# Fitting a helical minibinder to a tyrosine-rich lipocalin-like surface

The chemical problem at this site is a surface of mixed character. Tyrosines, valines and prolines offer nonpolar packing, while nearby threonines and glutamates invite hydrogen bonds and salt bridges. The target is a lipocalin-like domain-containing protein from Marinoscillum, and the binder is a 66-residue minibinder. All structures and outcomes here come from computation, not from experiment.

Target sequence: MKPTSILIPFILLLISSCSQYDCCVLIDDERSLVGKWQVFEYGYSPGGGYIVEQVPDSPVQILEFKAGGVFSSNYTGLKDFNTYRVLVDSATDGYILSLAEVRTGRKSKETAEYSLVGEGDHLKLYYRYCIEGCHIGIKPLR

Starting binder: SPLEYFREKIEYYEREIRYYEEQLRRVPPGSREARFYRERLRYARNDLANARGFYELRLRKAAAAQ

The predicted pose of the binder on its target:
Amino acid sequence: MKPTSILIPFILLLISSCSQYDCCVLIDDERSLVGKWQVFEYGYSPGGGYIVEQVPDSPVQILEFKAGGVFSSNYTGLKDFNTYRVLVDSATDGYILSLAEVRTGRKSKETAEYSLVGEGDHLKLYYRYCIEGCHIGIKPLR
Amino acid sequence: SPLEYFREKIEYYEREIRYYEEQLRRVPPGSREARFYRERLRYARNDLANARGFYELRLRKAAAAQ
């Protein structure tokens, strides 16, 4: 491992020495959110069962996460947000993506929260306020 | 149909937003009721954006099938 962890408070990560569980490796995976991702699927529950459908690759709908918490997207559901944070849900130890709109001279008034779930090289963002569940799936933009 | 499902959600959240905006005009600023309605508006606006996003994804899927 080595790579990116060395450039950030490497002493803390190395000290965790984990037991075997290799906790340090998992930390790096969470930081791989930086970059561009395209929306390729969505899921929702209209009553009775959960439906997942694919989204065509064109036209491309992109989420971009930059270092320093900067976010942008042309996806209609997220296009008004310009910052993000990743939080740990203390009840489940899962990850929450918190998106916000911050403008110069104004306090943020709107945030949206999604549970982040990894599946291979894809991520699912489950909107936390869907009563019966809903998500978008994103994959790295090539 | 899936488009009608999402359109109905959009319309529902638009009405919910208008209701909470009206209630905010009727209660004292700084009251507990005002804080409750502002929080409800925040959730309703996020729900509306989410529903509009899914509506657009479904439209793109339908267009690609032709």

At the start, the binder's second helix makes most of the contacts, while Y5 and F6 on its first helix rest against target Y44. Each variant is built on the current lead and compared with it. Substitutions always refer to the binder.

## The first helix and the end of the second

After K9R, the binder is predicted to hold the target about as tightly as the starting design does. Neither lysine nor arginine at this first-helix position makes a steady target contact, and the charge is unchanged.

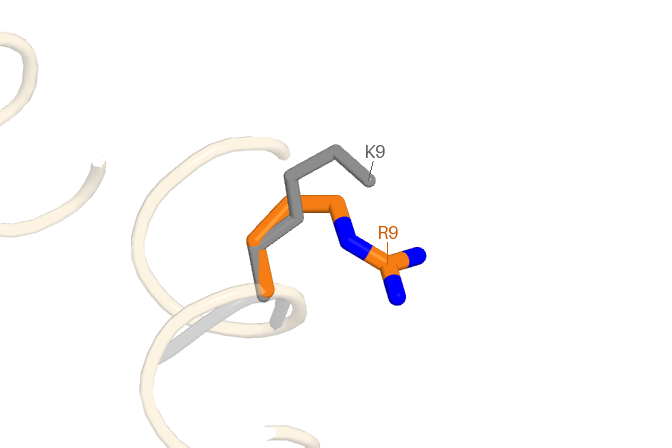
K9R, with the old side chain gray and the new one orange; target residues, blue in these close-ups, are too distant to appear here. Here and below, any dashes link polar atoms that lie close in one sampled model; only those that persist from model to model count as bonds in the text.

With L57V, predicted binding drops sharply. On the second helix, L57 packs against target V39, Y42, V55 and Y75, whereas the valine variant has no reliable modelled position on the target. Valine is shorter and less suited to a helix, so it probably cannot fill this nonpolar patch.

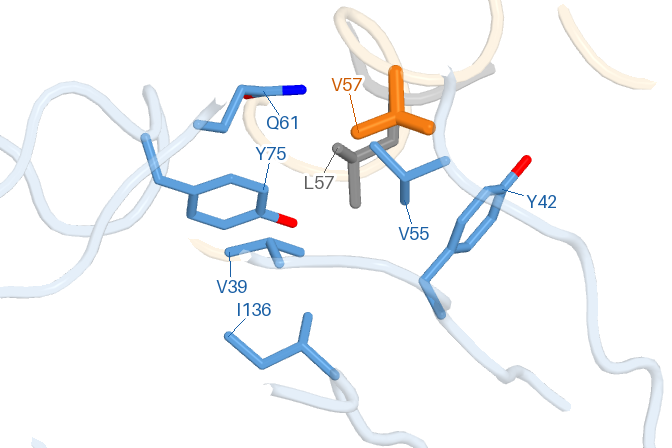
L57V among target V39, Y42, V55 and Y75.

The modelled interface of E56R+R60E+A64D is likely on a par with the current lead's. Hydrogen bonds from E56 to target T76 and from R60 to target Q61 disappear, but the three new side chains still lie against T76, P59 and P56, respectively. This end of the helix appears tolerant of changes in charge.

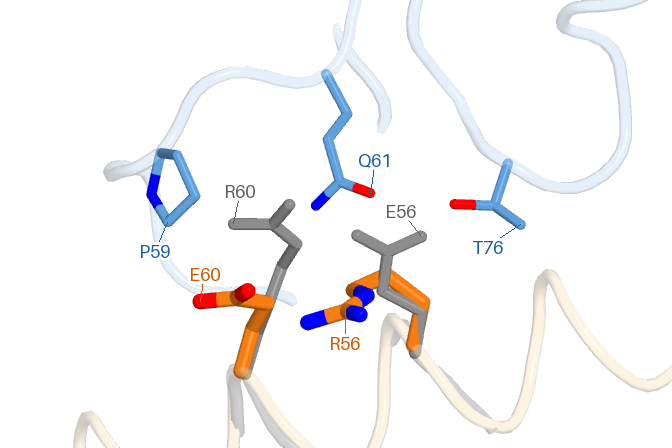
R60E and E56R near target P59, Q61 and T76.

## Around target Y42

After F54A, the binder is expected to hold on far more loosely. F54 sits against target Y42, C134, H135 and I136, and without its ring the model cannot place the binder confidently. A methyl group presumably leaves too much of that space empty.

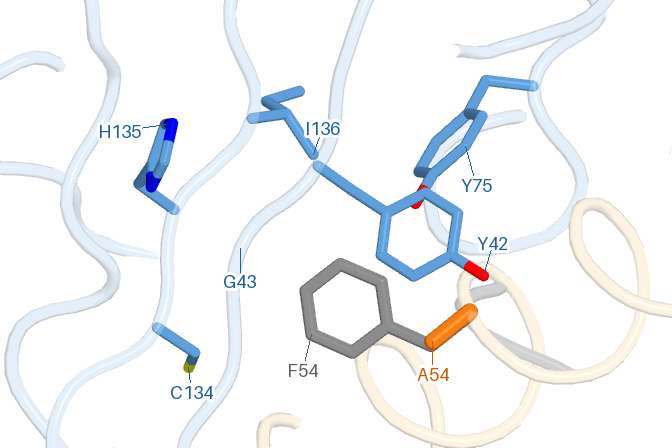
F54A with target Y42, C134, H135 and I136.

With R58A, predicted binding goes up. R58 lies on target Y42 and forms a salt bridge with E53, while alanine only grazes Y42. Binder K61 takes over the bridge and P2 reaches target Y44, although R42 loses its hydrogen bond to target T111 and N46 loses its packing. The handover may offset the missing arginine, but does not clearly explain the gain. This variant becomes the current lead.

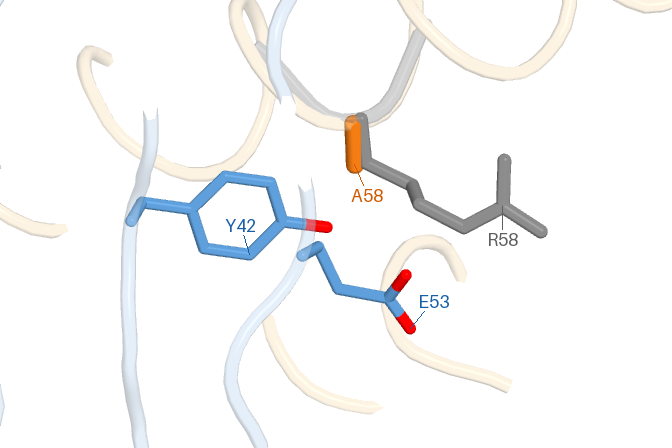
R58A beside target Y42 and E53.

## Across both helices

The modelled interface of P2H+N46L+G53K is likely far worse than the current lead's. In the lead, P2 rests on target Y44, N46 hydrogen-bonds to the T111 backbone, and G53 skims target residues 75 to 77. The variant has no dependable placement. Leucine cannot make that hydrogen bond and lysine may crowd the loop, but their effects cannot be separated.

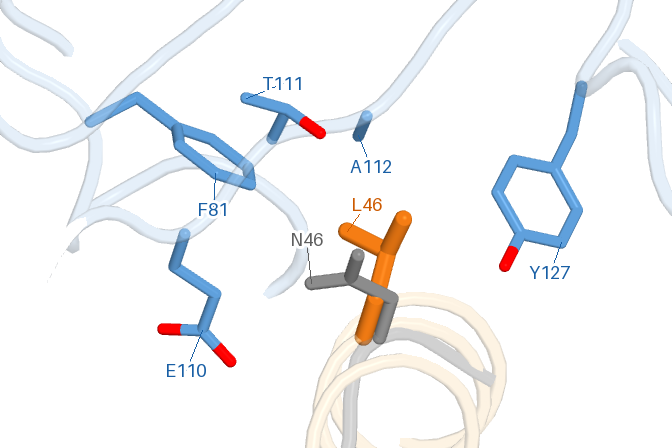
N46L near target E110, T111, A112 and Y127, with the variant laid onto the earlier design's pose.

After N50R+L57Y+K61L, the predicted hold is far looser, with no convincing bound arrangement. The substitutions enlarge the residue against target Y127, bring a hydroxyl to the nonpolar patch around V55, and remove the lysine paired with E53. Any of these could contribute.

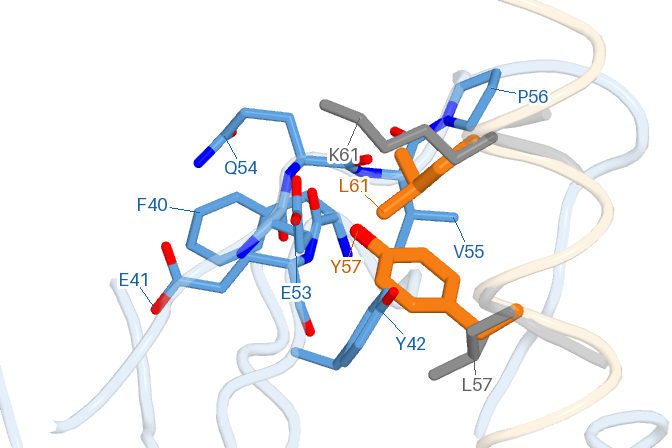
L57Y and K61L near target Y42, E53 and V55, with the variant laid onto the earlier design's pose.

With F6I+E56P+R60K, computed binding falls steeply and the binder's position becomes uncertain. In the lead, F6 packs against target Y44, E56 brushes Q61 and T76, and R60 lies on P59. Proline is a plausible cause because it disrupts helical hydrogen bonding, though the loss of the F6 ring may also matter.

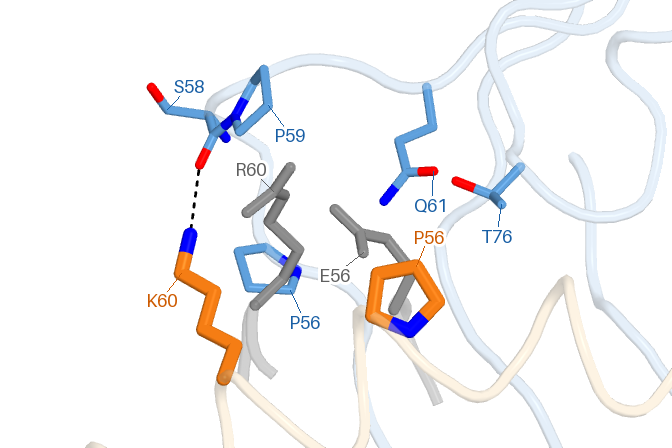
R60K and E56P near target P59, Q61 and T76.

## The middle of the second helix and its neighbours

The modelled interface of Y5V+N46Y+R52T is likely equal to the current lead's. V5 keeps contact with target Y44 but loses P46, and T52 settles against T76. Y46 trades asparagine's hydrogen bond to the T111 backbone for one to the E110 backbone, and packs against target F81 and residues 110 to 112. The added contacts bring no net gain, so the lead stays.

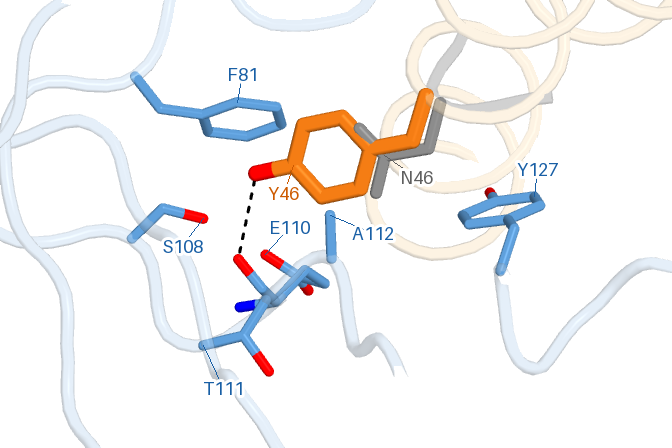
N46Y with target F81, E110, T111 and A112.

After R45K+R52M+A58L, the binder is predicted to hold on far more loosely. Position 45 loses its faint contact with target E110, and position 52 still only brushes T76. L58 packs against target Y42 more fully than alanine does, but binder L57 loses contact with V39. The leucine may displace its neighbour, though no variant tests it alone.

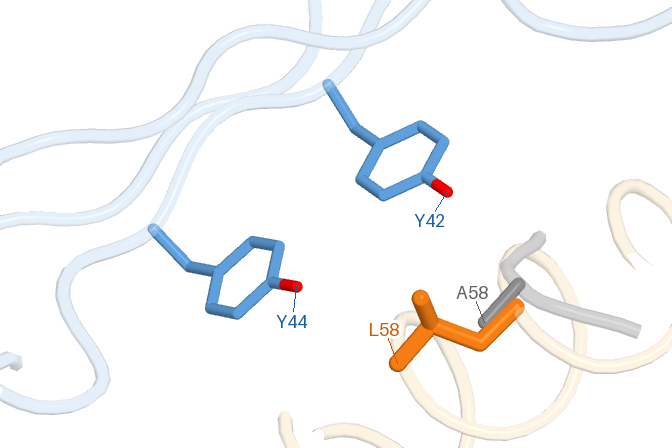
A58L beside target Y42 and Y44.

With D47N+L57F+A58R, predicted binding rises. F57 packs against target Y42, V55, Q61 and Y75, exchanging leucine's V39 contact for Q61. The restored R58 again pairs with E53. N47 gives up aspartate's hydrogen bonds to target Y127 and only skims that region.

Elsewhere, binder R42 gains hydrogen bonds to target T111 and a salt bridge with E113, while P2, F54 and K61 each lose some packing. An aromatic ring plausibly suits the tyrosine-lined patch, but the credit belongs to the set, and all three substitutions are carried forward.

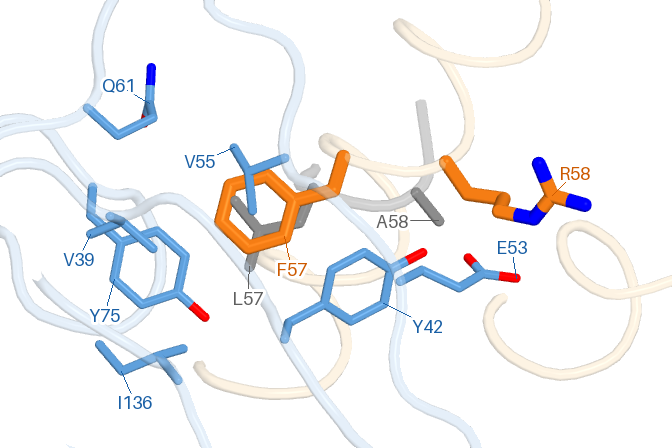
L57F and A58R with target Y42, E53, V55, Q61 and Y75.

## Target Y75 and the adjoining strands

The modelled interface of G53A is likely far worse than the current lead's. Glycine just skims target Y75, T76 and G77, whereas the new methyl presses on Y75. Binder A49 loses contact with G77, N50 loses its hydrogen bond to Y114, and R42 loses its bond to the T111 backbone. New polar contacts with target E132 and Y129 do not compensate. The helix seems to need glycine's small size to sit close to this loop.

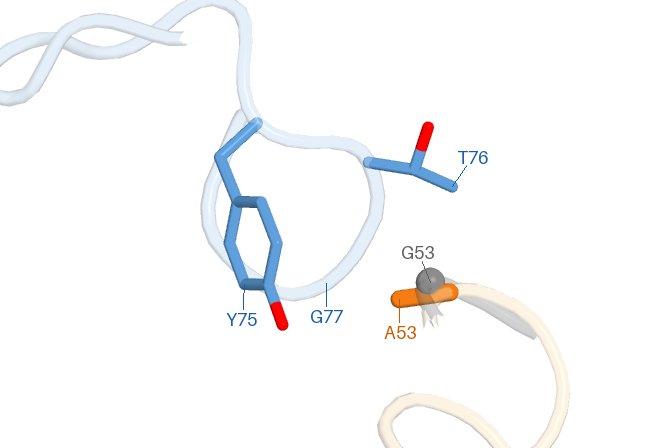
G53A against target Y75, T76 and G77.

After F54Y, the expected hold is far looser. The ring stays against target Y42, Y44 and C134 but leaves I136, and the tyrosine hydrogen-bonds to the backbone of G43 and H135. Meanwhile, binder R42 loses its bonds to E113 and the T111 backbone, and N50 its bond to Y114. Accommodating the hydroxyl probably shifts the helix, costing more than the new bonds return.

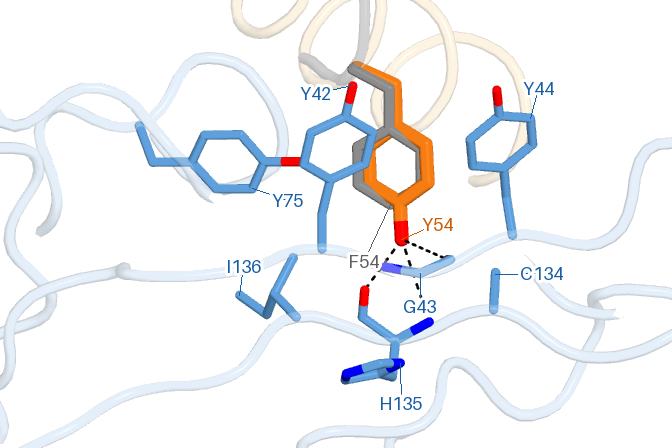
F54Y with target Y42, G43, Y44, H135 and I136.

## From target T111 to E53

With E39D+N46G+R52E, predicted binding stays flat. Position 39 has no steady contact either way, and position 52 remains a glancing neighbour of target T76. G46 gives up asparagine's hydrogen bonds to T111 and Y127, and its packing. Binder R42 exchanges hydrogen bonds for packing on T111, while N47 gains a bond to the Y129 backbone. These changes may roughly cancel, and the lead stays.

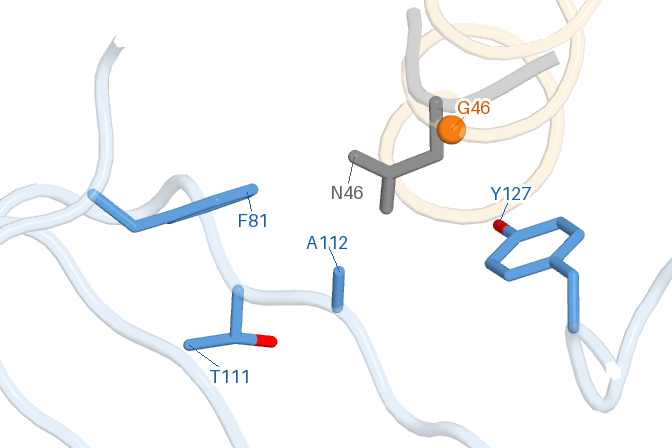
N46G near target T111, A112 and Y127.

The modelled interface of F54Y+F57M+K61W is likely far worse, and no reliable placement emerges. Both phenylalanines against target Y42 are replaced, as is a lysine paired with E53. F54Y is already costly alone, so this says little about the other two.

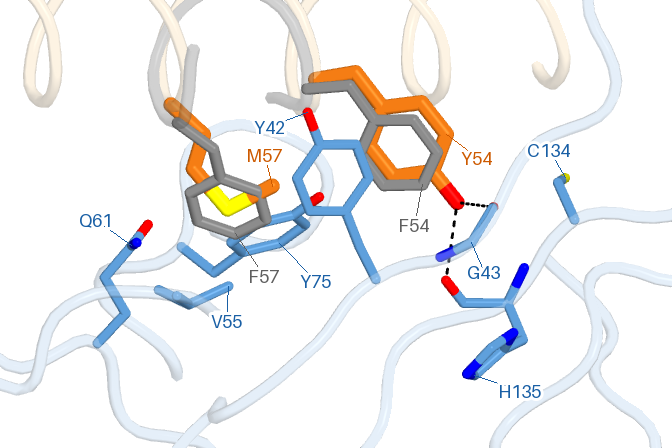
F54Y and F57M around target Y42, V55, Y75 and C134.

After R45K+F57V+K61R, the binder is predicted to hold on far more loosely, again without a settled position. In the lead, R45 and K61 pair with target E110 and E53, and both replacements keep the positive charge. Losing the F57 ring is the likelier cause, given the earlier result for valine there.

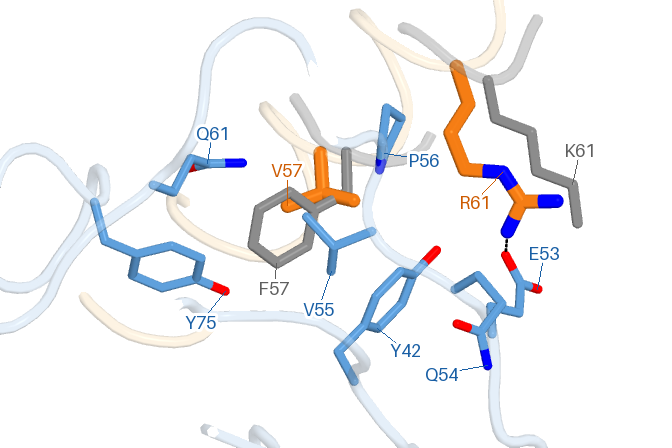
F57V and K61R near target Y42, E53, V55 and Y75.

With K9R+N46G+A62E, predicted binding improves. Positions 9 and 62 make no steady target contact before or after. G46 again sheds asparagine's bonds and only grazes target Y127, while binder R42 gains packing on T111 and N47 bonds to the Y129 backbone. Both gains also appear in the earlier, neutral N46G combination, so the contacts do not explain the improvement. All three substitutions are kept.

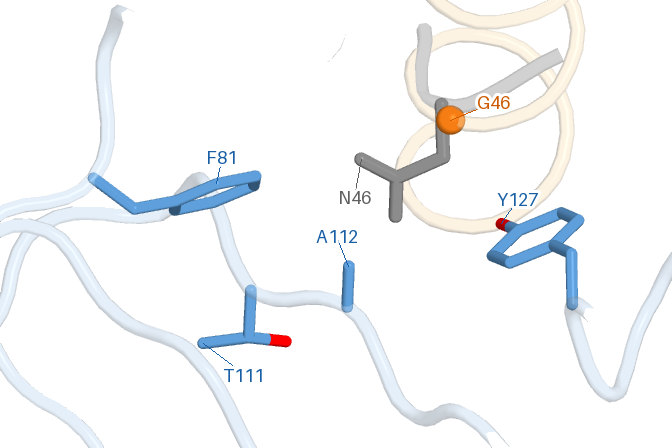
N46G with target F81, T111, A112 and Y127.

## What the target wants

That last variant is the best overall, with a confidently modelled interface and predicted binding far better than the start. It carries K9R+N46G+D47N+L57F+A62E, with position 58 back at its original arginine.

Final binder: SPLEYFRERIEYYEREIRYYEEQLRRVPPGSREARFYRERLRYARGNLANARGFYEFRLRKEAAAQ

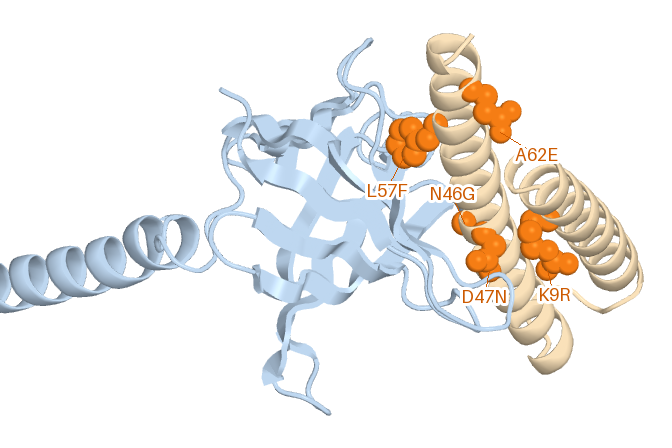
The final complex, with the target pale blue, the binder pale orange and side chains that differ from the start as orange spheres.

The predictions favor a closely fitted nonpolar core around target Y42. Binder position 54 wants phenylalanine, and position 57 a large hydrophobic side chain such as phenylalanine or leucine. Position 53 is best left as glycine against the Y75 loop. Y5 and F6 extend the packing over target Y44, though valine is tolerated at position 5 in one combination.

Around that core, the final model pairs binder R42 with target T111 and E113, N47 with the Y129 backbone, N50 with Y114, and R58 with E53. Individual polar contacts appear more negotiable, and positions 46, 56 and 60 each accept quite different side chains in some combinations.

The predictions argue against shrinking position 54 or 57, adding a hydroxyl at 54, or adding even a methyl at 53. Proline within the second helix is also suspect. New contacts appear worthwhile only when the rest of the helix stays seated.